Mutating a nanobody against a BrnT family toxin

The starting design was a 123-residue nanobody that sat with its CDR2 and CDR3 against strands and loops of a BrnT family toxin from Gammaproteobacteria. All the structures and binding outcomes here were computed, not measured.

Target: MKVEYDESKNQRNIEARGLPFTLVDRFDFDGALEVEQLVKGERRYFALGHIEGRLHVLVYTLRGDAVRVTSLRKANKREVRKYGAFCES

Starting design: EVQLVESGGGLVKPGGSLRLSCAASGFTISDYTMAWFRQAPGKEREFVSAIRRRGITIYARSVKGRFTISRDNAKNSLYLQMNSLRAEDTAVYYCAASSKPYGGFTPGRYDYWGQGTLVTVSS

This is the structural model for those sequences.
């Protein structure tokens, strides 16, 4: 998987959250709850899925064959509940 | 060789139901993200629903609550149960398979396609 991102955003995310965007290589897309949204005229994909056993929110776009990372953070309590409820339905 | 063959399309009245089938050969469907797309006359092919390798299902907003995607791994077949059909559901429906789990809403992420089955919803 080819992963792209803005290096300045990556550095800020490491500093604020301890989450380098390269962690997306370990994101479990197959087990993710995902939606497509139009944000400021751009198609964005919001994925709620696991990295190394912990639920994360990944926001990305597609650039050719590459996944371009817009945002990566740990899931909050409401998102963990939403994921649990979706998997039980 | 890889083949996807859709069936079950036809003419149905608004509010009616249809069940589409897609028989796959040449690969094991549980190793792929499987999806349904549709194309109305004069429009681009649009996403309808997908089932990921681990069984997570995804629906376009316009069909959620009315359509149900499922698969039968023993028969290597994909299904779409369509309830509460509307005139805007009239389209050729395509079965598709992707080795890529990401970008599942985008037709360009799908490696294999069926020839389609026509669904007409009309009085």
């Amino acid at each position: 998987m080819k992963v792209e991102y803005d290096e300045s955003k990556n550095q800020r995310n490491i500093e604020a959250r301890g989450l380098p965007f390269t962690l997306v290589d370990r994101f479990d897309f197959d087990g993710a709850l995902e939606v497509e949204q139009l944000v400021k005229g751009e198609r964005r994909y919001f994925a709620l899925g696991h990295i190394e056993g912990r639920l994360h929110v990944l926001v990305y776009t597609l650039r050719g064959d590459a996944v371009r990372v817009t945002s990566l953070r740990k899931a909050n309590k409401r998102e963990v509940r939403k994921y649990g409820a979706f998997c039980e339905s | 060789e890889v083949q996807l063959v859709e069936s079950g399309g036809g003419l149905v009245k608004p509010g009616g139901s249809l069940r589409l089938s897609c028989a796959a050969s040449g690969f094991t469907i549980s190793d792929y993200t499987m999806a349904w797309f549709r194309q109305a006359p004069g429009k681009e092919r649009e996403f309808v629903s997908a089932i990921r390798r681990r069984g997570i299902t995804i629906y376009a907003r316009s069909v959620k609550g009315r359509f149900t995607i499922s698969r039968d791994n023993a028969k290597n077949s994909l299904y779409l149960q369509m309830n509460s059909l509307r005139a805007e559901d009239t389209a050729v429906y395509y079965c598709a398979a992707s080795s890529k789990p990401y970008g599942g809403f985008t037709p360009g992420r799908y490696d294999y396609w069926g020839q389609g089955t026509l669904v007409t919803v009309s009085s």

Numbering is sequential along each chain, not by an antibody scheme. In CDR2, the binder's R52, R53 and R54 formed salt bridges with target E34, D30 and D28, respectively. In CDR3, Y102 lay on a hydrophobic patch around target F29, while F105 rested against the target's strands. Each variant was compared with the template, meaning the best design up to that point.

The first mutation was I56->L in CDR2, where the isoleucine rested on target G31 and F86. With it, the binder was predicted to bind less tightly. The variant could not be placed on the target with confidence, so there were no reliable contacts to explain the result.

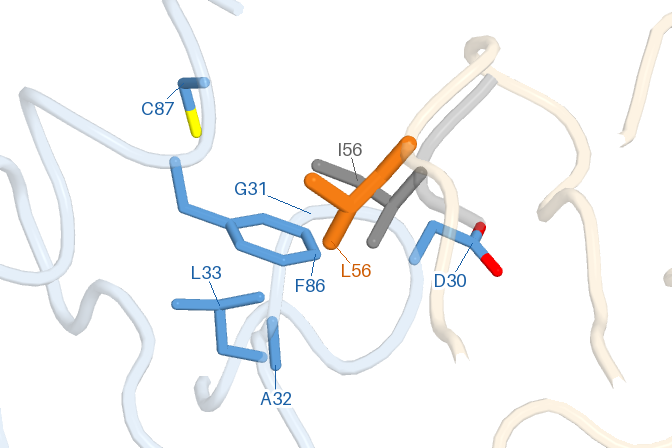
I56->L near target G31 and F86, with the old side chain gray, the new one orange and target residues blue. Here and below, any dashes link polar atoms that lie close in one sampled model; the text counts only contacts that most of the models share.

R52->K changed the CDR2 arginine that paired with target E34, touched D30 and hydrogen-bonded to the F29 backbone. The predicted grip tightened greatly, and this became the template. Lysine kept those interactions, lay against target E34 and added a hydrogen bond to the A32 backbone. Its compact ammonium group probably fitted among the carbonyls and the carboxylate better than the broad, flat guanidinium had.

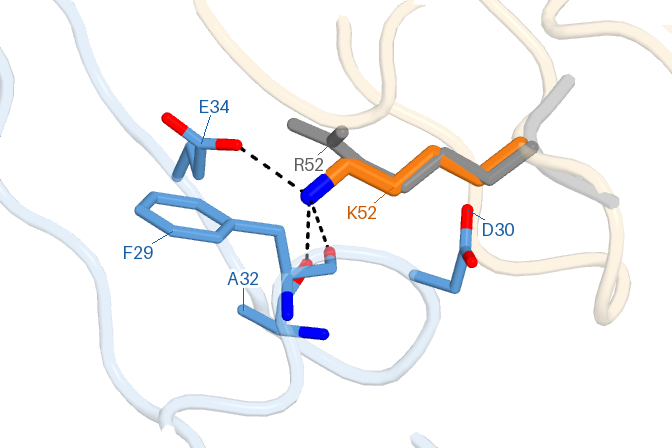
R52->K with target F29, D30, A32 and E34.

G104->I put a side chain on a CDR3 glycine that had no consistent contact with the target. The modelled variant looked like a better binder and was carried forward. I104 only grazed target E34, while binder I58 gained contact with target L33 and binder K52 lost its packing against E34. The benefit may have been indirect, perhaps through a stiffer or slightly shifted loop.

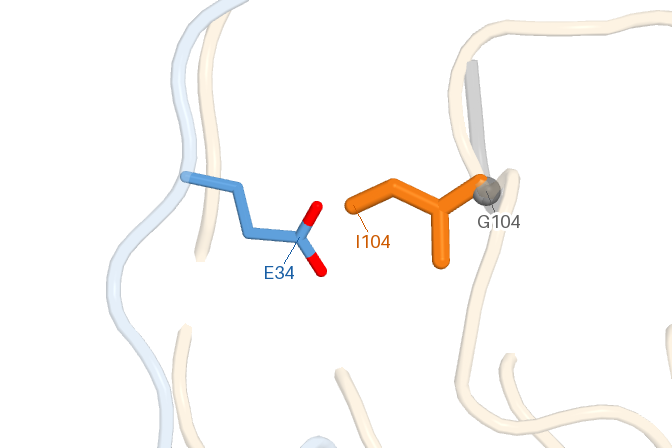
G104->I beside target E34.

I104->E then replaced that isoleucine and its light contact with target E34. The binder was predicted to bind less tightly, so I104 stayed. The new carboxylate sat close to that of E34, suggesting repulsion. The hydrogen bond from binder G103 to target Y60 also went, as did the contact of binder T106 with target L62 and the salt bridge from binder R109 to target D65.

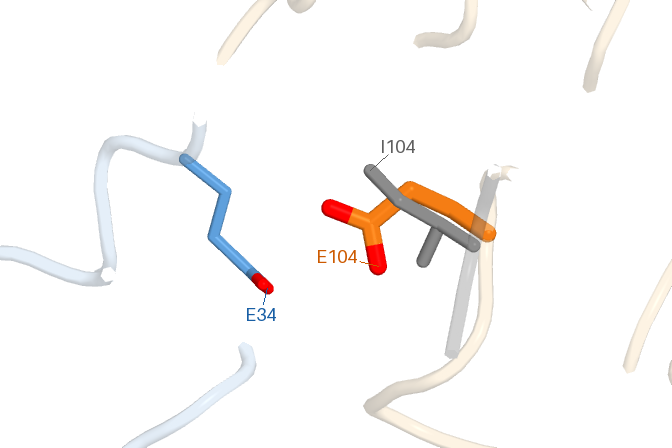
I104->E beside target E34.

In CDR2, I58->R altered a residue lying against target L33 and E34. The computed grip loosened, and I58 was retained. Arginine hydrogen-bonded to the target's E34 backbone but gave up the packing, and an exposed hydrogen bond was probably poor payment for a nonpolar contact.

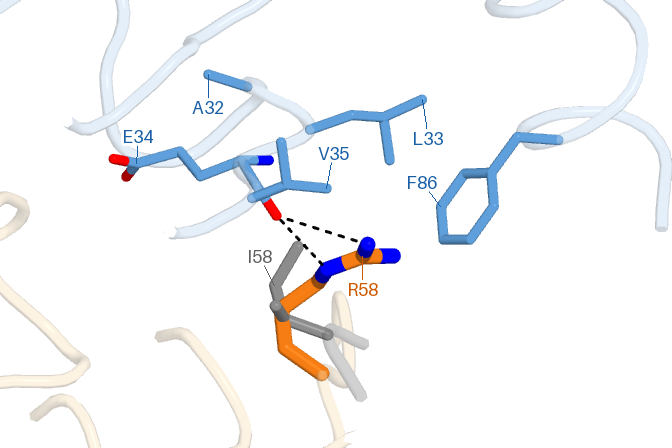
I58->R near target L33 and E34.

Y102->I replaced the CDR3 tyrosine covering target M1, F29 and V67. In the prediction this looked like neither a better nor a worse binder, and the template was unchanged. Isoleucine reached the same residues, although binder R53 lost its packing on target D30, and binder G103 and T106 lost their hydrogen bonds to target Y60 and Y45. The patch seemed to need hydrophobic cover more than an aromatic ring.

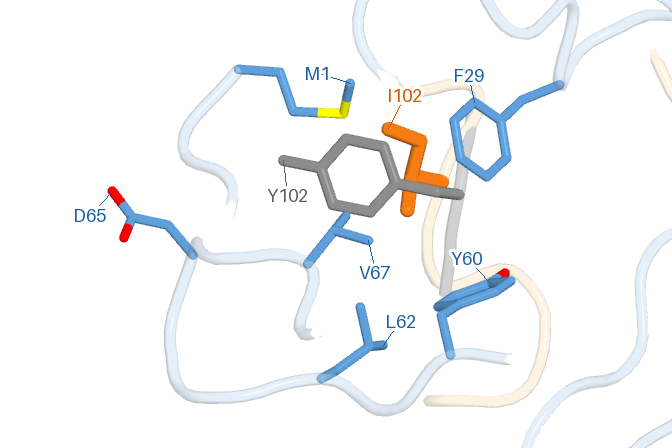
Y102->I with target M1, F29 and V67.

G103->V changed the CDR3 glycine whose backbone bonded to target Y60. With valine, predicted binding was weaker, so glycine stayed. The side chain touched target L62, but the backbone bond was gone. Binder T106 also lost its hold on target Y45 and L62, and binder R109 its salt bridge. The added bulk likely pushed the loop out of position.

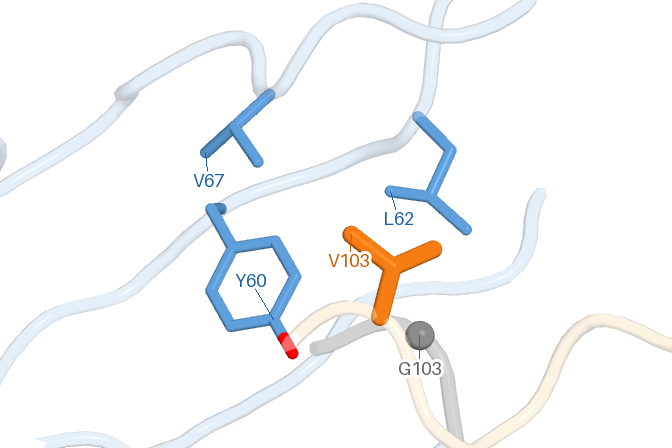
G103->V with target Y60, L62 and V67.

R54->G removed the CDR2 side chain that paired with target D28 and leaned on D30. The modelled grip stayed about as it was, and the template kept R54. Glycine only brushed D30, while binder K52 regained packing against target E34 and binder R109 lost its salt bridge. The pairing with D28 apparently contributed little, as is common for salt bridges exposed to water.

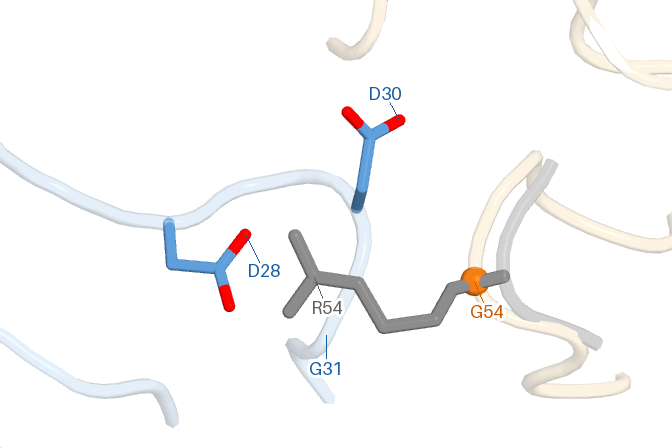
R54->G near target D28 and D30.

I56->L came up again, now alongside K52 and I104, with the isoleucine still on target G31 and F86. The variant was predicted to bind about as well as the template and was not kept. Leucine held those contacts and also reached target A32 and L33. The same mutation had hurt the starting design, so the improved interface around it may have made this position more forgiving.

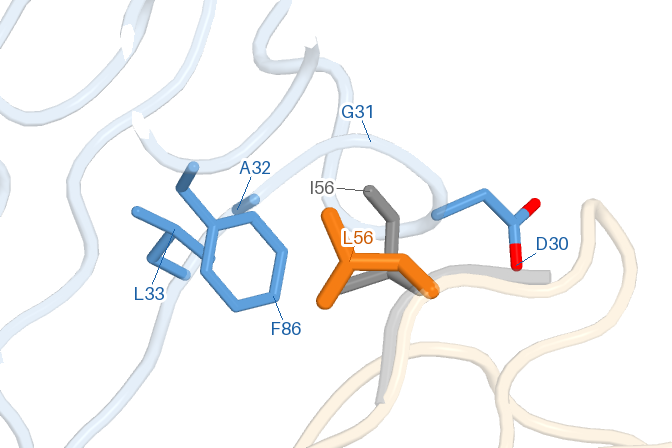
I56->L with target G31, A32, L33 and F86.

I56->V shortened the same side chain facing target G31 and F86. With it, the binder was expected to bind about as tightly, and I56 remained. Valine still touched both residues, which suggested that a smaller aliphatic group sufficed.

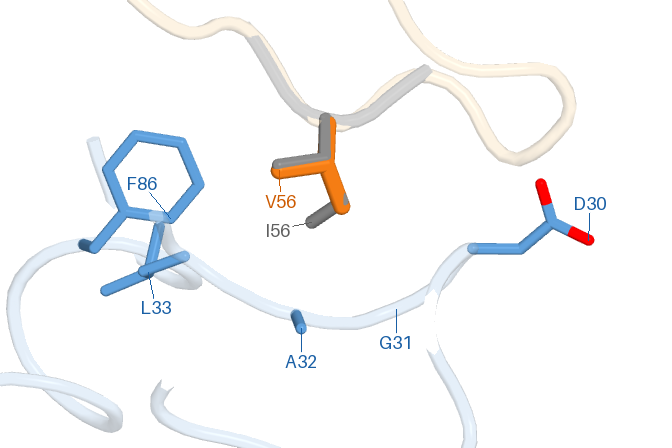
I56->V near target G31 and F86.

R54->Q put a neutral amide in place of the arginine contacting target D28 and D30. This left the predicted grip much the same, and the template stood. Glutamine hydrogen-bonded to D28 and stayed against D30, while binder K52 again picked up packing on target E34. As with glycine, the positive charge seemed dispensable here.

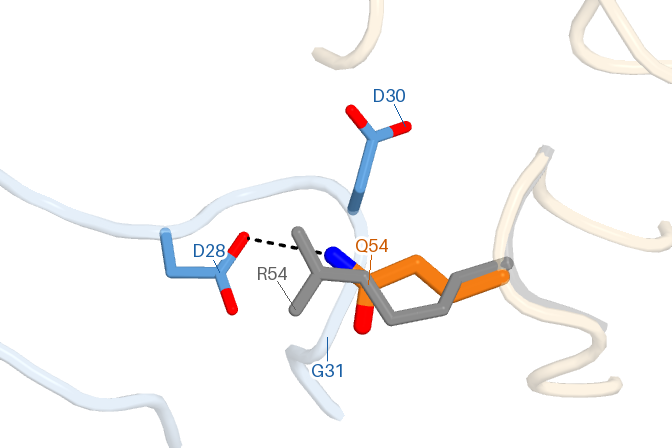
R54->Q near target D28 and D30.

P101->A replaced a CDR3 proline resting on target F29. The computed variant looked neither better nor worse and was not adopted. Alanine touched target F29 and also D30, so the proline ring was probably not essential to the loop's shape.

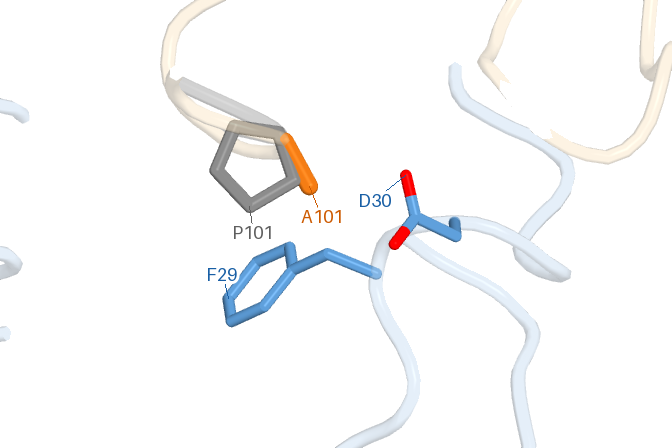
P101->A with target F29 and D30.

G103->E returned to the glycine bonded through its backbone to target Y60. With glutamate, the binder was predicted to bind far less tightly, and the mutation was dropped. The side chain lay on target L62 and V67, and the Y60 bond disappeared. Binder Y102 lost contact with target V67, F105 with target V35, and T106 its bond to target Y45, although binder R54 and P101 gained interactions with target D30. Like valine, glutamate probably crowded the loop, with the extra cost of a charge against nonpolar residues.

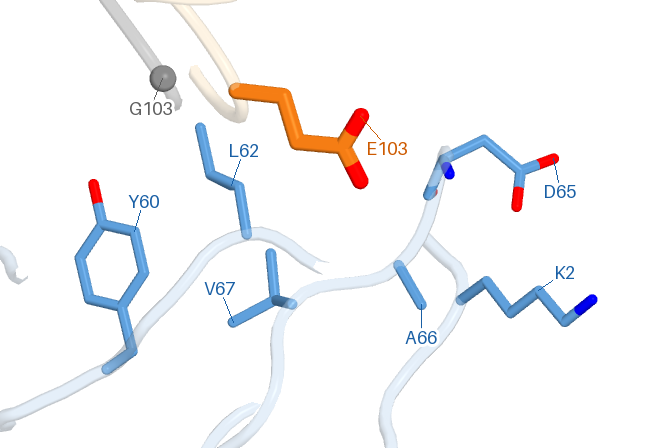
G103->E with target Y60, L62 and V67.

K52->Y replaced the CDR2 lysine that bonded to the target's F29 and A32 backbones, touched D30 and paired with E34. The predicted grip loosened sharply, so K52 stayed. Tyrosine touched D30 and hydrogen-bonded to E34, but the backbone bonds and salt bridge were lost. A bulky neutral ring presumably could not serve this cluster of oxygens as a small cation did.

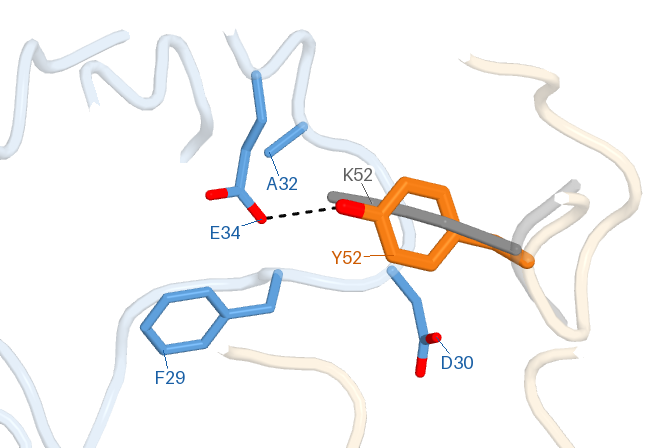
K52->Y with target F29, D30, A32 and E34.

R109->L changed the CDR3 arginine that touched target L62, bonded to the G64 backbone and paired with D65. In the prediction it looked like a better binder, and it became the template. Leucine lay against target L62 and D65 without either polar interaction. Nonpolar contact near L62 was perhaps worth more than a salt bridge that had already come and gone in other variants.

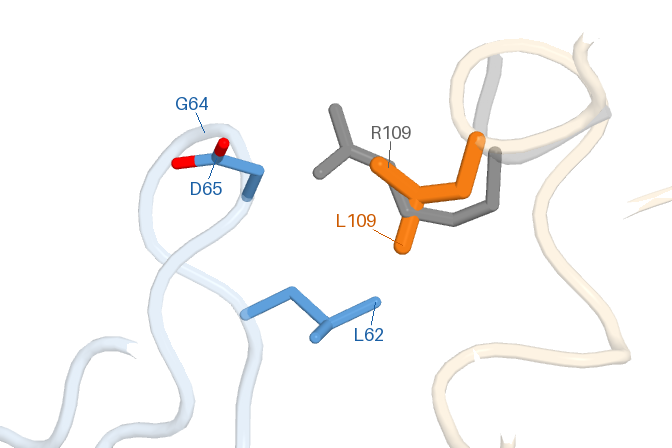
R109->L with target L62, G64 and D65.

F105->R replaced the CDR3 ring lying across target E34, V35, E36 and Y45. With arginine, predicted binding was far weaker, and F105 was retained. Arginine bonded to the E34 backbone and touched E36 and Y45, but no longer packed against E34 or V35, and binder I58 came off target L33. Despite the nearby acids, this surface seemed to prefer a flat hydrophobic ring to a positive charge.

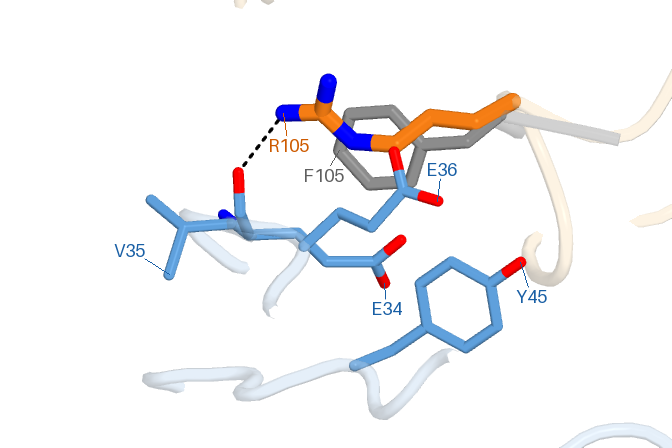
F105->R with target E34, V35, E36 and Y45.

The best design overall carried R52->K, G104->I and R109->L. It was predicted to bind far better than the start, with a confidently modelled interface.

Final design: EVQLVESGGGLVKPGGSLRLSCAASGFTISDYTMAWFRQAPGKEREFVSAIKRRGITIYARSVKGRFTISRDNAKNSLYLQMNSLRAEDTAVYYCAASSKPYGIFTPGLYDYWGQGTLVTVSS

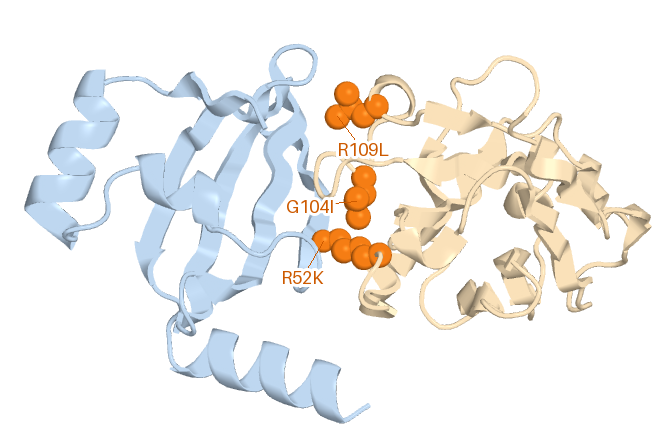
The whole final complex, with the target pale blue, the binder pale orange and the side chains from R52->K, G104->I and R109->L as orange spheres.

For this target, the predictions favored a binder anchored by lysine at 52, among target E34 and the nearby backbone carbonyls, by glycine at 103, with its backbone bonded to target Y60, and by phenylalanine at 105 across the strands. They also favored aliphatic side chains at binder positions 58, 104 and 109. Tyrosine or isoleucine served at 102, and the improved template tolerated the changes tried at 54, 56 and 101. They argued against arginine or tyrosine at 52, added bulk or charge at 103, an acid at 104, and arginine in place of the hydrophobic residues at 58 and 105. Although the site was rich in acids, a positive charge near one was no guarantee of better predicted binding.